User: A phenylalanine on one of the target's helices sits beneath several binder side chains. The target is a haem-binding uptake Tiki superfamily ChaN domain-containing protein from Mammaliicoccus, possibly just one domain.

Target: MAQREICIIGTPHIRLDQSNQYFLESYQRYIEDANVILNKLQQYNPDLIAIEWDIKNKGQLLKDFNLLSRKQLPLQLNEHHFLAIPLALKLKLPTVIPIDNNQMQTRKIRAAFADEYLENDNPIIYQLLNEAKQSHQNKKAQDLSLYEQLTEYHDTVIPLEQVFAIRSLADSPGIAFSLEWSERNQFMANHIMKNALNHDKTVVFTGMSHVRILKFMIESTGLFKVVPSINILK

Starting minibinder, 76 residues: DQLREDVLLFLRAFLRRAKGNPKGQKAIREQIKVIENTPGDVTQQDAQDVYFDIKPNVKDDPKLQLVLFDFEAIFF

Backbone model:
């Protein structure tokens, strides 16, 4: 019997607002790439879709799902309005599953602003940290299409994870940052896995920084095969 | 509500780092007021909107881009 599969799609974070004068042009660009991506994911034929969306906002998710089912749009669109929700509708799935709970950020915030003390206390770590942040920003400045972002970031980009790992070398504030990050990702992984136990193929749409840590946590159970997204998208 | 407190904590520190950038400071102060005045609990979408509304106002400042990176890393 084939093992249950999970495919994790790393996405950029998008916001389009219908009140913006360039809305229609931007929307049309995203929809063109999204249709290519959705055709490939439809061929994979998942029976569950999970998304990086706060579980406390499930009511808004349901409203947006219903709007898109009637070919209407919410006032503001994010990446899930182009990808996850349309995919679920194409597959005739009744919903998409929110998996995120991003509640506690205080230690991460304090650690991020403690970086200024690293310049004096550990200049090598400070330099490496800022180089990683700059590399991530340079990558984001590239004018990549949605398809390129979903296919080229995979396996070749370690943006936020590299920063988090380097920050942990600064001991207490960096370790505290890593603990809060790990707690959030474990919450997300558990919500994915609890739902995926009852399904054959699950597709997860989440920010790119979550892909590798979720893969590690999910594979560690031995219960799932994590299918590389590139095997489906290319 | 904890998310409101966390966003405001970040934004107040961000404002200090924006010293010498009046356009960035104005955008950050405006978002502080938006979050302070948001009725009910602040949502993840509210925090993400802060990022998108500040981003164009600090786009040309490499120092503030690194701070904006941390906002994204924490709240997205």

How do they meet?

Model: All structures and binding outcomes here are predicted from models, not measured. That phenylalanine is the target's F113, which meets binder helices 1 and 4, while helix 3 lies by the target's H13 to R15 loop. Below, changed residues are the binder's, and the partners they touch are the target's.

User: In helix 3, D49 forms a salt bridge with R15, and Y51 hydrogen-bonds to K140. How does D49S with Y51R compare with the start?

Model: Far behind in predicted binding. S49 hydrogen-bonds to R15, R51 only grazes H13, and the binder's D53 loses its bridge to R15. Weaker pairing with both basic residues may be the cost.

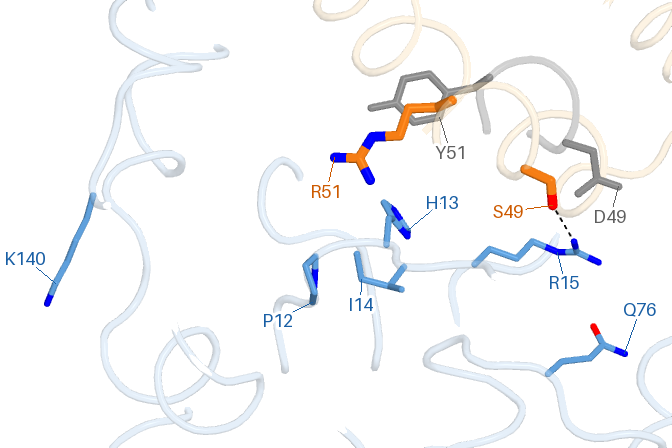
D49S and Y51R near the target's R15 and K140, with old side chains gray, new ones orange and target residues blue. The close-ups each come from a single predicted structure, whose polar contacts are dashed; the text goes by what most predictions agree on, which may be fewer bonds.

User: F10 in helix 1 packs against I109 and F113, and A73 in helix 4 against L160 and F164. Are F10W and A73D tolerated?

Model: No, predicted affinity falls sharply. W10 hardly reaches F113, while D73 bridges to R167 but sits among L160, F164 and F177. Lost packing or a charge in greasy surroundings could be responsible.

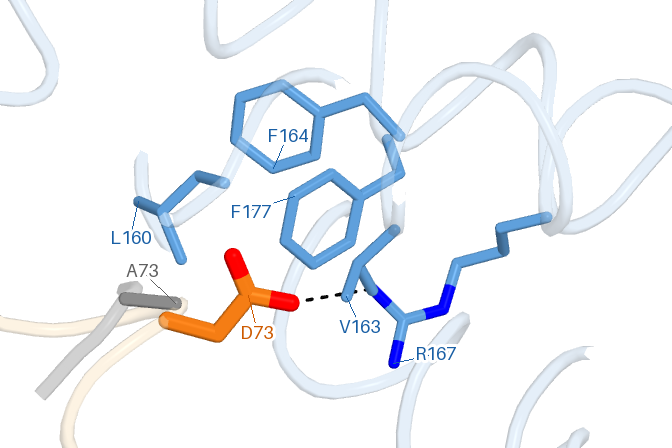
A73D with the target's L160, F164, R167 and F177.

User: R17 in helix 1 rests on F113, bonds to its backbone and pairs with E116. Would R17E strengthen the grip?

Model: No, predicted binding stays roughly where it was. E17 still touches F113 but puts a like charge near E116, suggesting the salt bridge adds little.

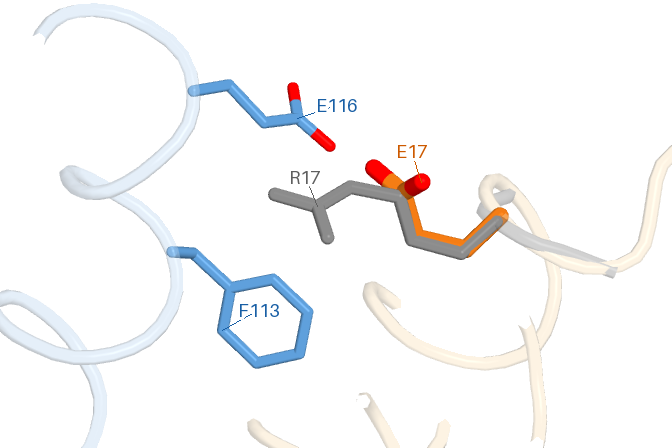
R17E beside the target's F113 and E116.

User: D49 pairs with R15, and the terminal F76 lies against H13, its backbone bonded to R184. How does D49T with F76N stack up?

Model: Behind the start in the model. T49 only brushes R15 and Q76, and N76 keeps H13 but loses the R184 bond. Either loss could matter.

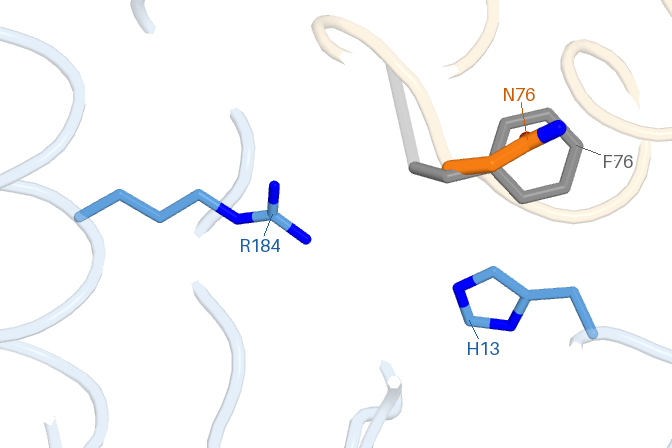
F76N with the target's H13 and R184.

User: A13 in helix 1 touches F113. Is A13E tolerated?

Model: Yes, with predicted affinity about unchanged. E13 still packs there, so the position seems to have room for a longer side chain. The start remains the working design.

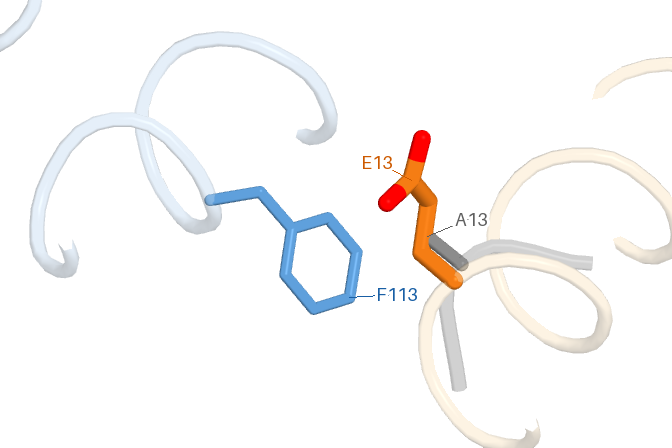
A13E next to the target's F113.

User: R17 contacts F113 and E116, and F76 contacts H13 and R184. Would R17K with F76Q tighten binding?

Model: No, the modelled grip weakens. K17 keeps only the E116 bridge. The new glutamine holds R184 but leaves H13 for L160 and S209. Since position 17 tolerated a charge reversal, losing the ring is the likelier cause.

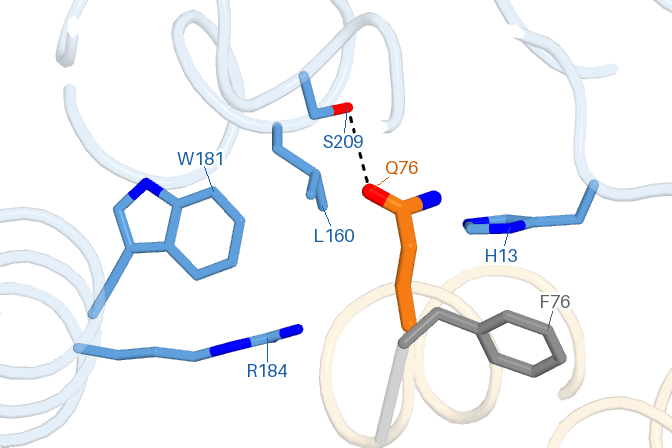
F76Q among the target's H13, L160, R184 and S209.

User: Q48 in helix 3 has no lasting contact. How does Q48R compare?

Model: Ahead in predicted binding. R48 forms a salt bridge with E79, so a long, positive side chain apparently reaches an acid that glutamine left unused. This becomes the working design.

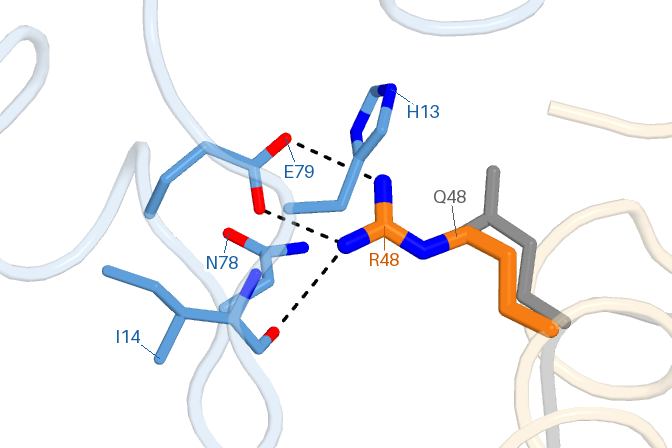
Q48R near the target's N78 and E79.

User: In helix 4, D70 bridges K133 and R167, and F75 packs against Q105 and I109. Are D70Q and F75Y tolerated?

Model: No, predicted affinity drops. Q70 touches F113 and hydrogen-bonds to R167, but both salt bridges go, and Y75 merely skims N102. Charge pairing and packing suffer together, so their shares are unclear.

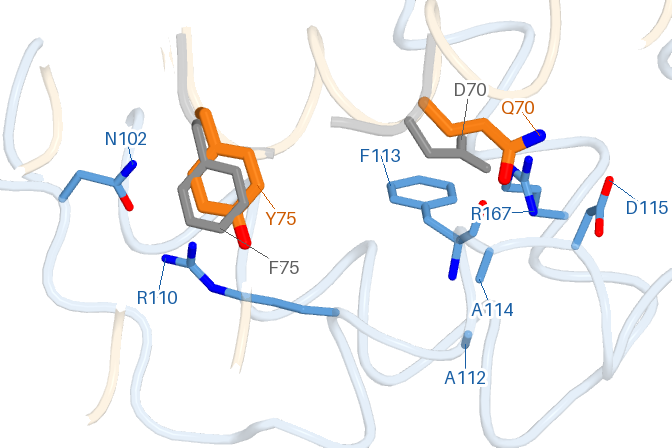
D70Q and F75Y with the target's N102, F113 and R167.

User: K55 in helix 3 now has no steady partner, and A73 touches F164. Would K55E with A73S strengthen binding?

Model: Yes, in the prediction, and both join the working design. S73 still touches F164, E55 has no stable contact, and the binder's R48 switches from E79 to E52. The contacts don't clearly explain the gain, though K55 began near the target's K140, so an acid may suit the local charge.

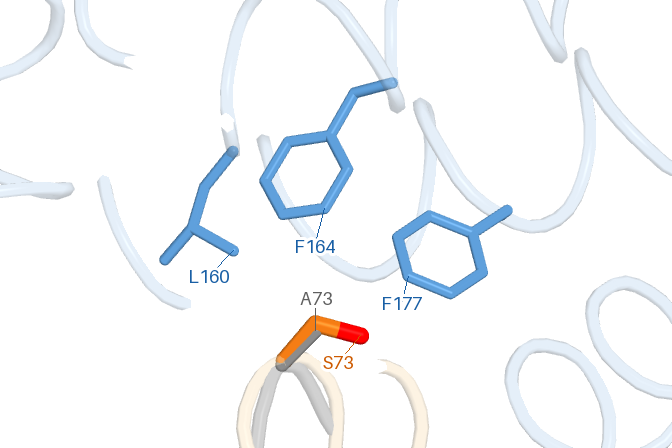
A73S beside the target's L160, F164 and F177.

User: S73 touches F164, and I74 nestles among Q105, K108, I109 and F177. How does S73A with I74L fare?

Model: It trails the working design in predicted binding. A73 meets L160 instead, L74 loses Q105, and the binder's D6 lets go of Q105 and T106. Isoleucine's shape may fit better, but the return to alanine could also count.

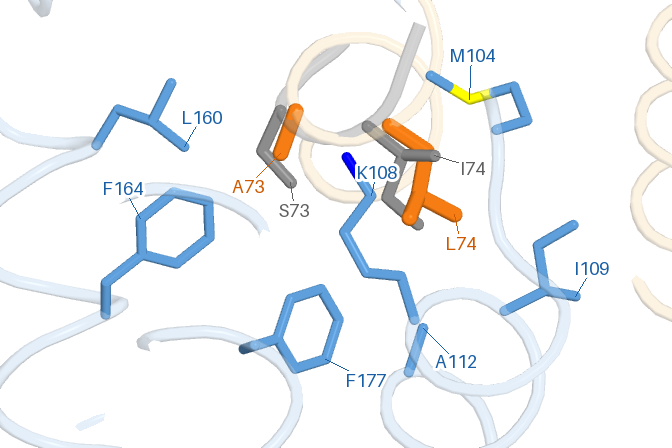
I74L and S73A with the target's K108, I109, L160, F164 and F177.

User: F10 packs against I109 and F113, while F14, also in helix 1, grazes F113. Are F10R and F14H tolerated?

Model: No, the predicted loss is large. R10 hydrogen-bonds to the backbone of I109 and F113, and H14 has no steady partner. Polar bonds seem a poor substitute for covering this hydrophobic patch.

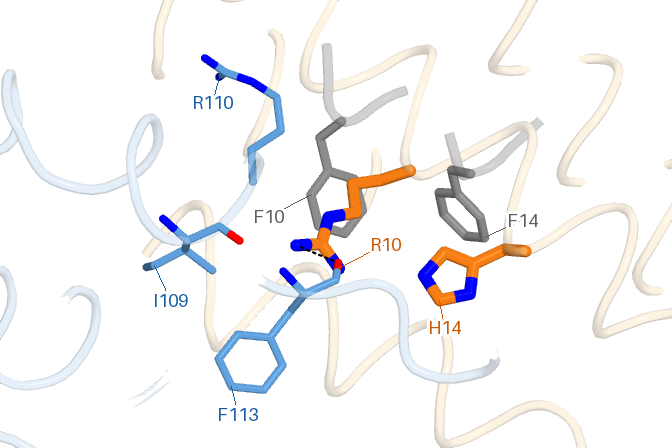
F10R and F14H by the target's I109 and F113.

User: D49 now bonds to Q76 as well as R15, and F75 rests on Q105 and I109. Would D49L with F75V improve the grip?

Model: No, it is predicted to weaken greatly. L49 lies against both partners but cannot hydrogen-bond, and V75 only brushes N102. Valine is probably too short to replace the ring.

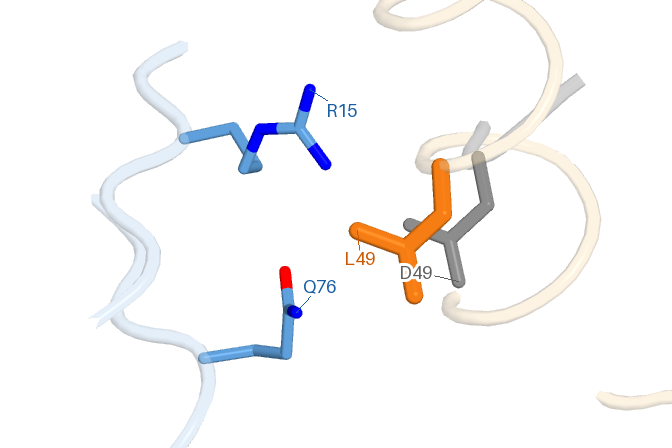
D49L with the target's R15 and Q76.

User: F69 in helix 4 packs against K133, H136, L160 and V163, and F75 against Q105 and I109. Where does F69E with F75L land?

Model: Far behind in modelled binding. E69 hydrogen-bonds to H136 and Q137 but abandons L160 and V163, while L75 slips off both partners. Giving up hydrophobic contact in two places likely outweighs the new bonds.

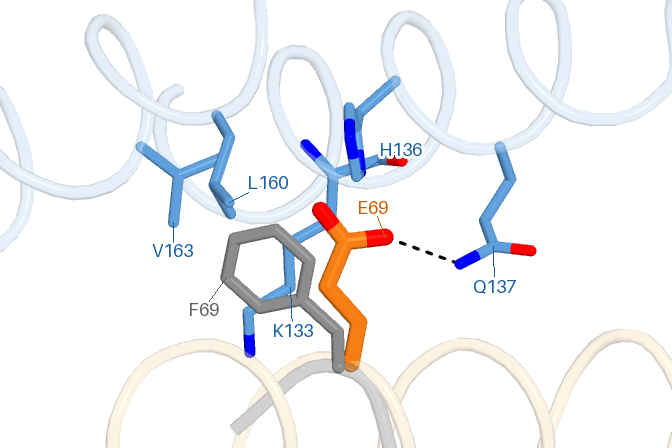
F69E among the target's K133, H136, Q137, L160 and V163.

User: Q65 in helix 4 hydrogen-bonds to Q137, and F76 holds H13 and R184. Are Q65Y and F76P tolerated?

Model: No, predicted affinity falls a long way. Y65 leans on Q137 without the bond, and P76 hardly meets H13 or R184. Proline's rigid backbone may misplace the chain end.

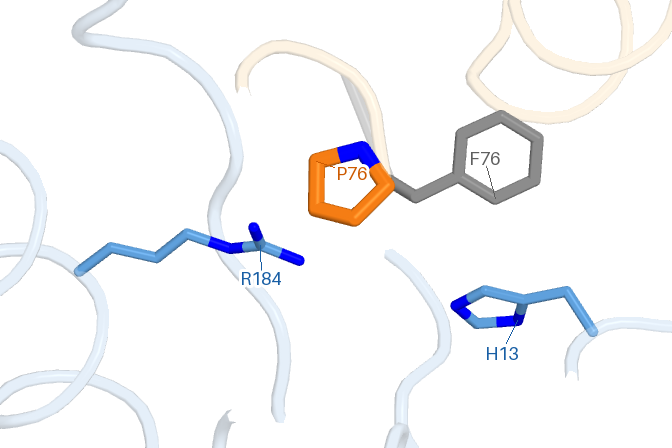
F76P near the target's H13 and R184.

User: L9 in helix 1 packs against I109, and F76 against H13. Would L9V with F76W strengthen binding?

Model: No, the computed grip weakens. V9 scarcely reaches I109, whereas W76 keeps the old contacts and adds a hydrogen bond to H13. That points toward the shorter valine, without clearing tryptophan.

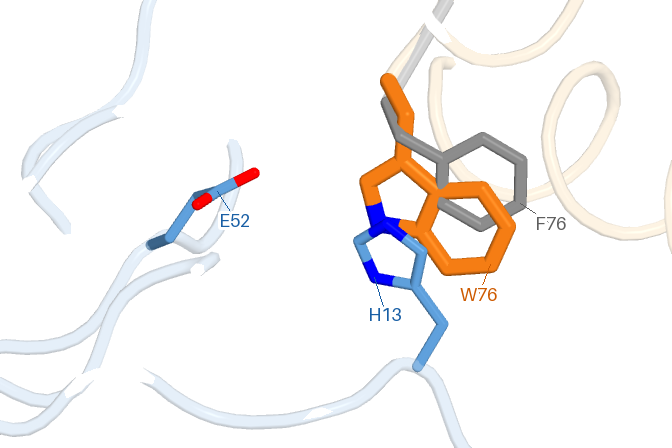
F76W with the target's H13 and E52.

User: L9 touches I109, and E72 in helix 4 bonds to H136 and pairs with K140. How does L9A with E72I compare?

Model: Far behind, by prediction. A9 loses I109, as does the binder's F10, and I72 finds no steady partner. Both the packing and the charge pair plausibly matter.

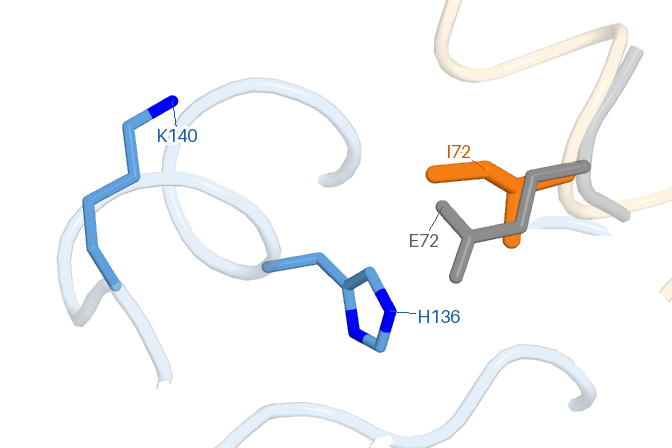
E72I beside the target's H136 and K140.

User: F10 covers I109 and F113, and D49 bonds to R15 and Q76. Are F10W and D49T tolerated together?

Model: No, predicted affinity drops steeply. W10 keeps F113 but misses I109, and T49 only grazes R15. Both tryptophan designs lose I109, hinting that the larger ring fits badly, though neither tests it alone.

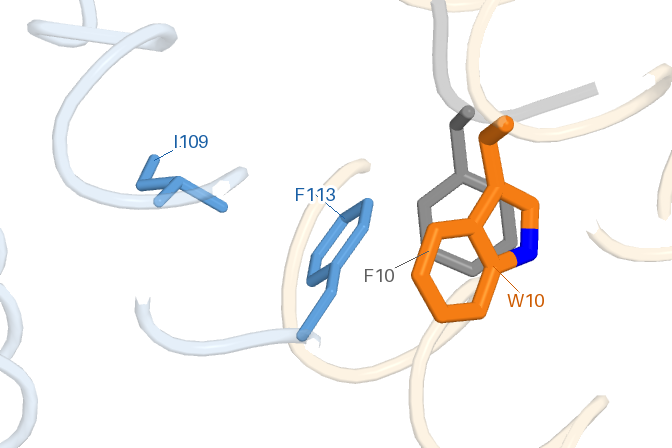
F10W with the target's I109 and F113.

User: A13 touches F113, and D49 holds R15 and Q76. Would A13E with D49N strengthen the grip?

Model: Yes, predicted binding strengthens, and both changes are kept. N49 gives up the salt bridge but retains the Q76 hydrogen bond, so it apparently needs no charge. E13 packs against F113 near E116, which gains a bridge from the binder's R16. A13E alone was neutral earlier, which hints at D49N or the combination.

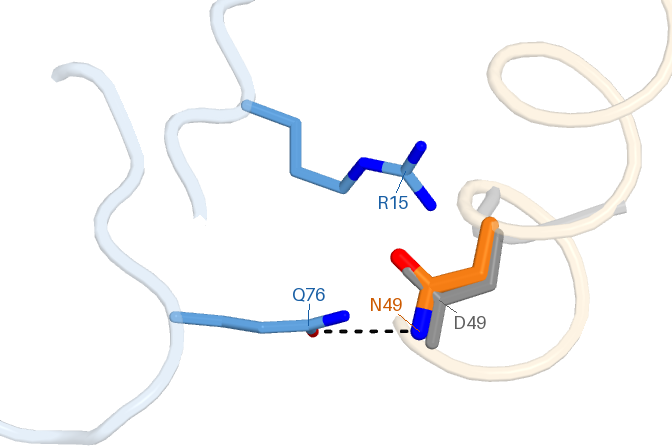
D49N with the target's R15 and Q76.

User: Which design is best overall?

Model: That last one, carrying A13E, Q48R, D49N, K55E and A73S. It is predicted to bind far better than the start, with a confidently modelled interface.

Final sequence: DQLREDVLLFLREFLRRAKGNPKGQKAIREQIKVIENTPGDVTQQDARNVYFDIEPNVKDDPKLQLVLFDFESIFF

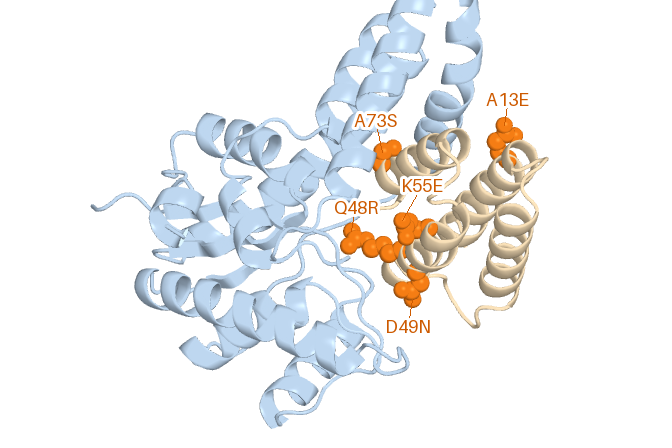
The final complex, with the target pale blue, the binder pale orange and side chains that differ from the start as orange spheres.

User: What does this target want from a binder?

Model: The predictions favor keeping a hydrophobic core: binder L9, F10, I74 and F75 around the target's I109, with F10 also covering F113, F69 against L160 and V163, and F76 against H13. These were only changed in pairs, so their individual weights are uncertain.

Around that core, they favor binder acids at 70 and 72 facing K133, R167 and K140, and arginine at 48 within reach of E79 or E52, the only gain traced to a single change. Asparagine suits 49 by the target's Q76, and a small serine at 73 works together with glutamate at 55. Binder positions 13 and 17 appear forgiving.

They disfavor shortening L9, replacing the core phenylalanines even with larger rings, putting charge into hydrophobic patches, and swapping the polar partners at 49 and 72 for greasy ones.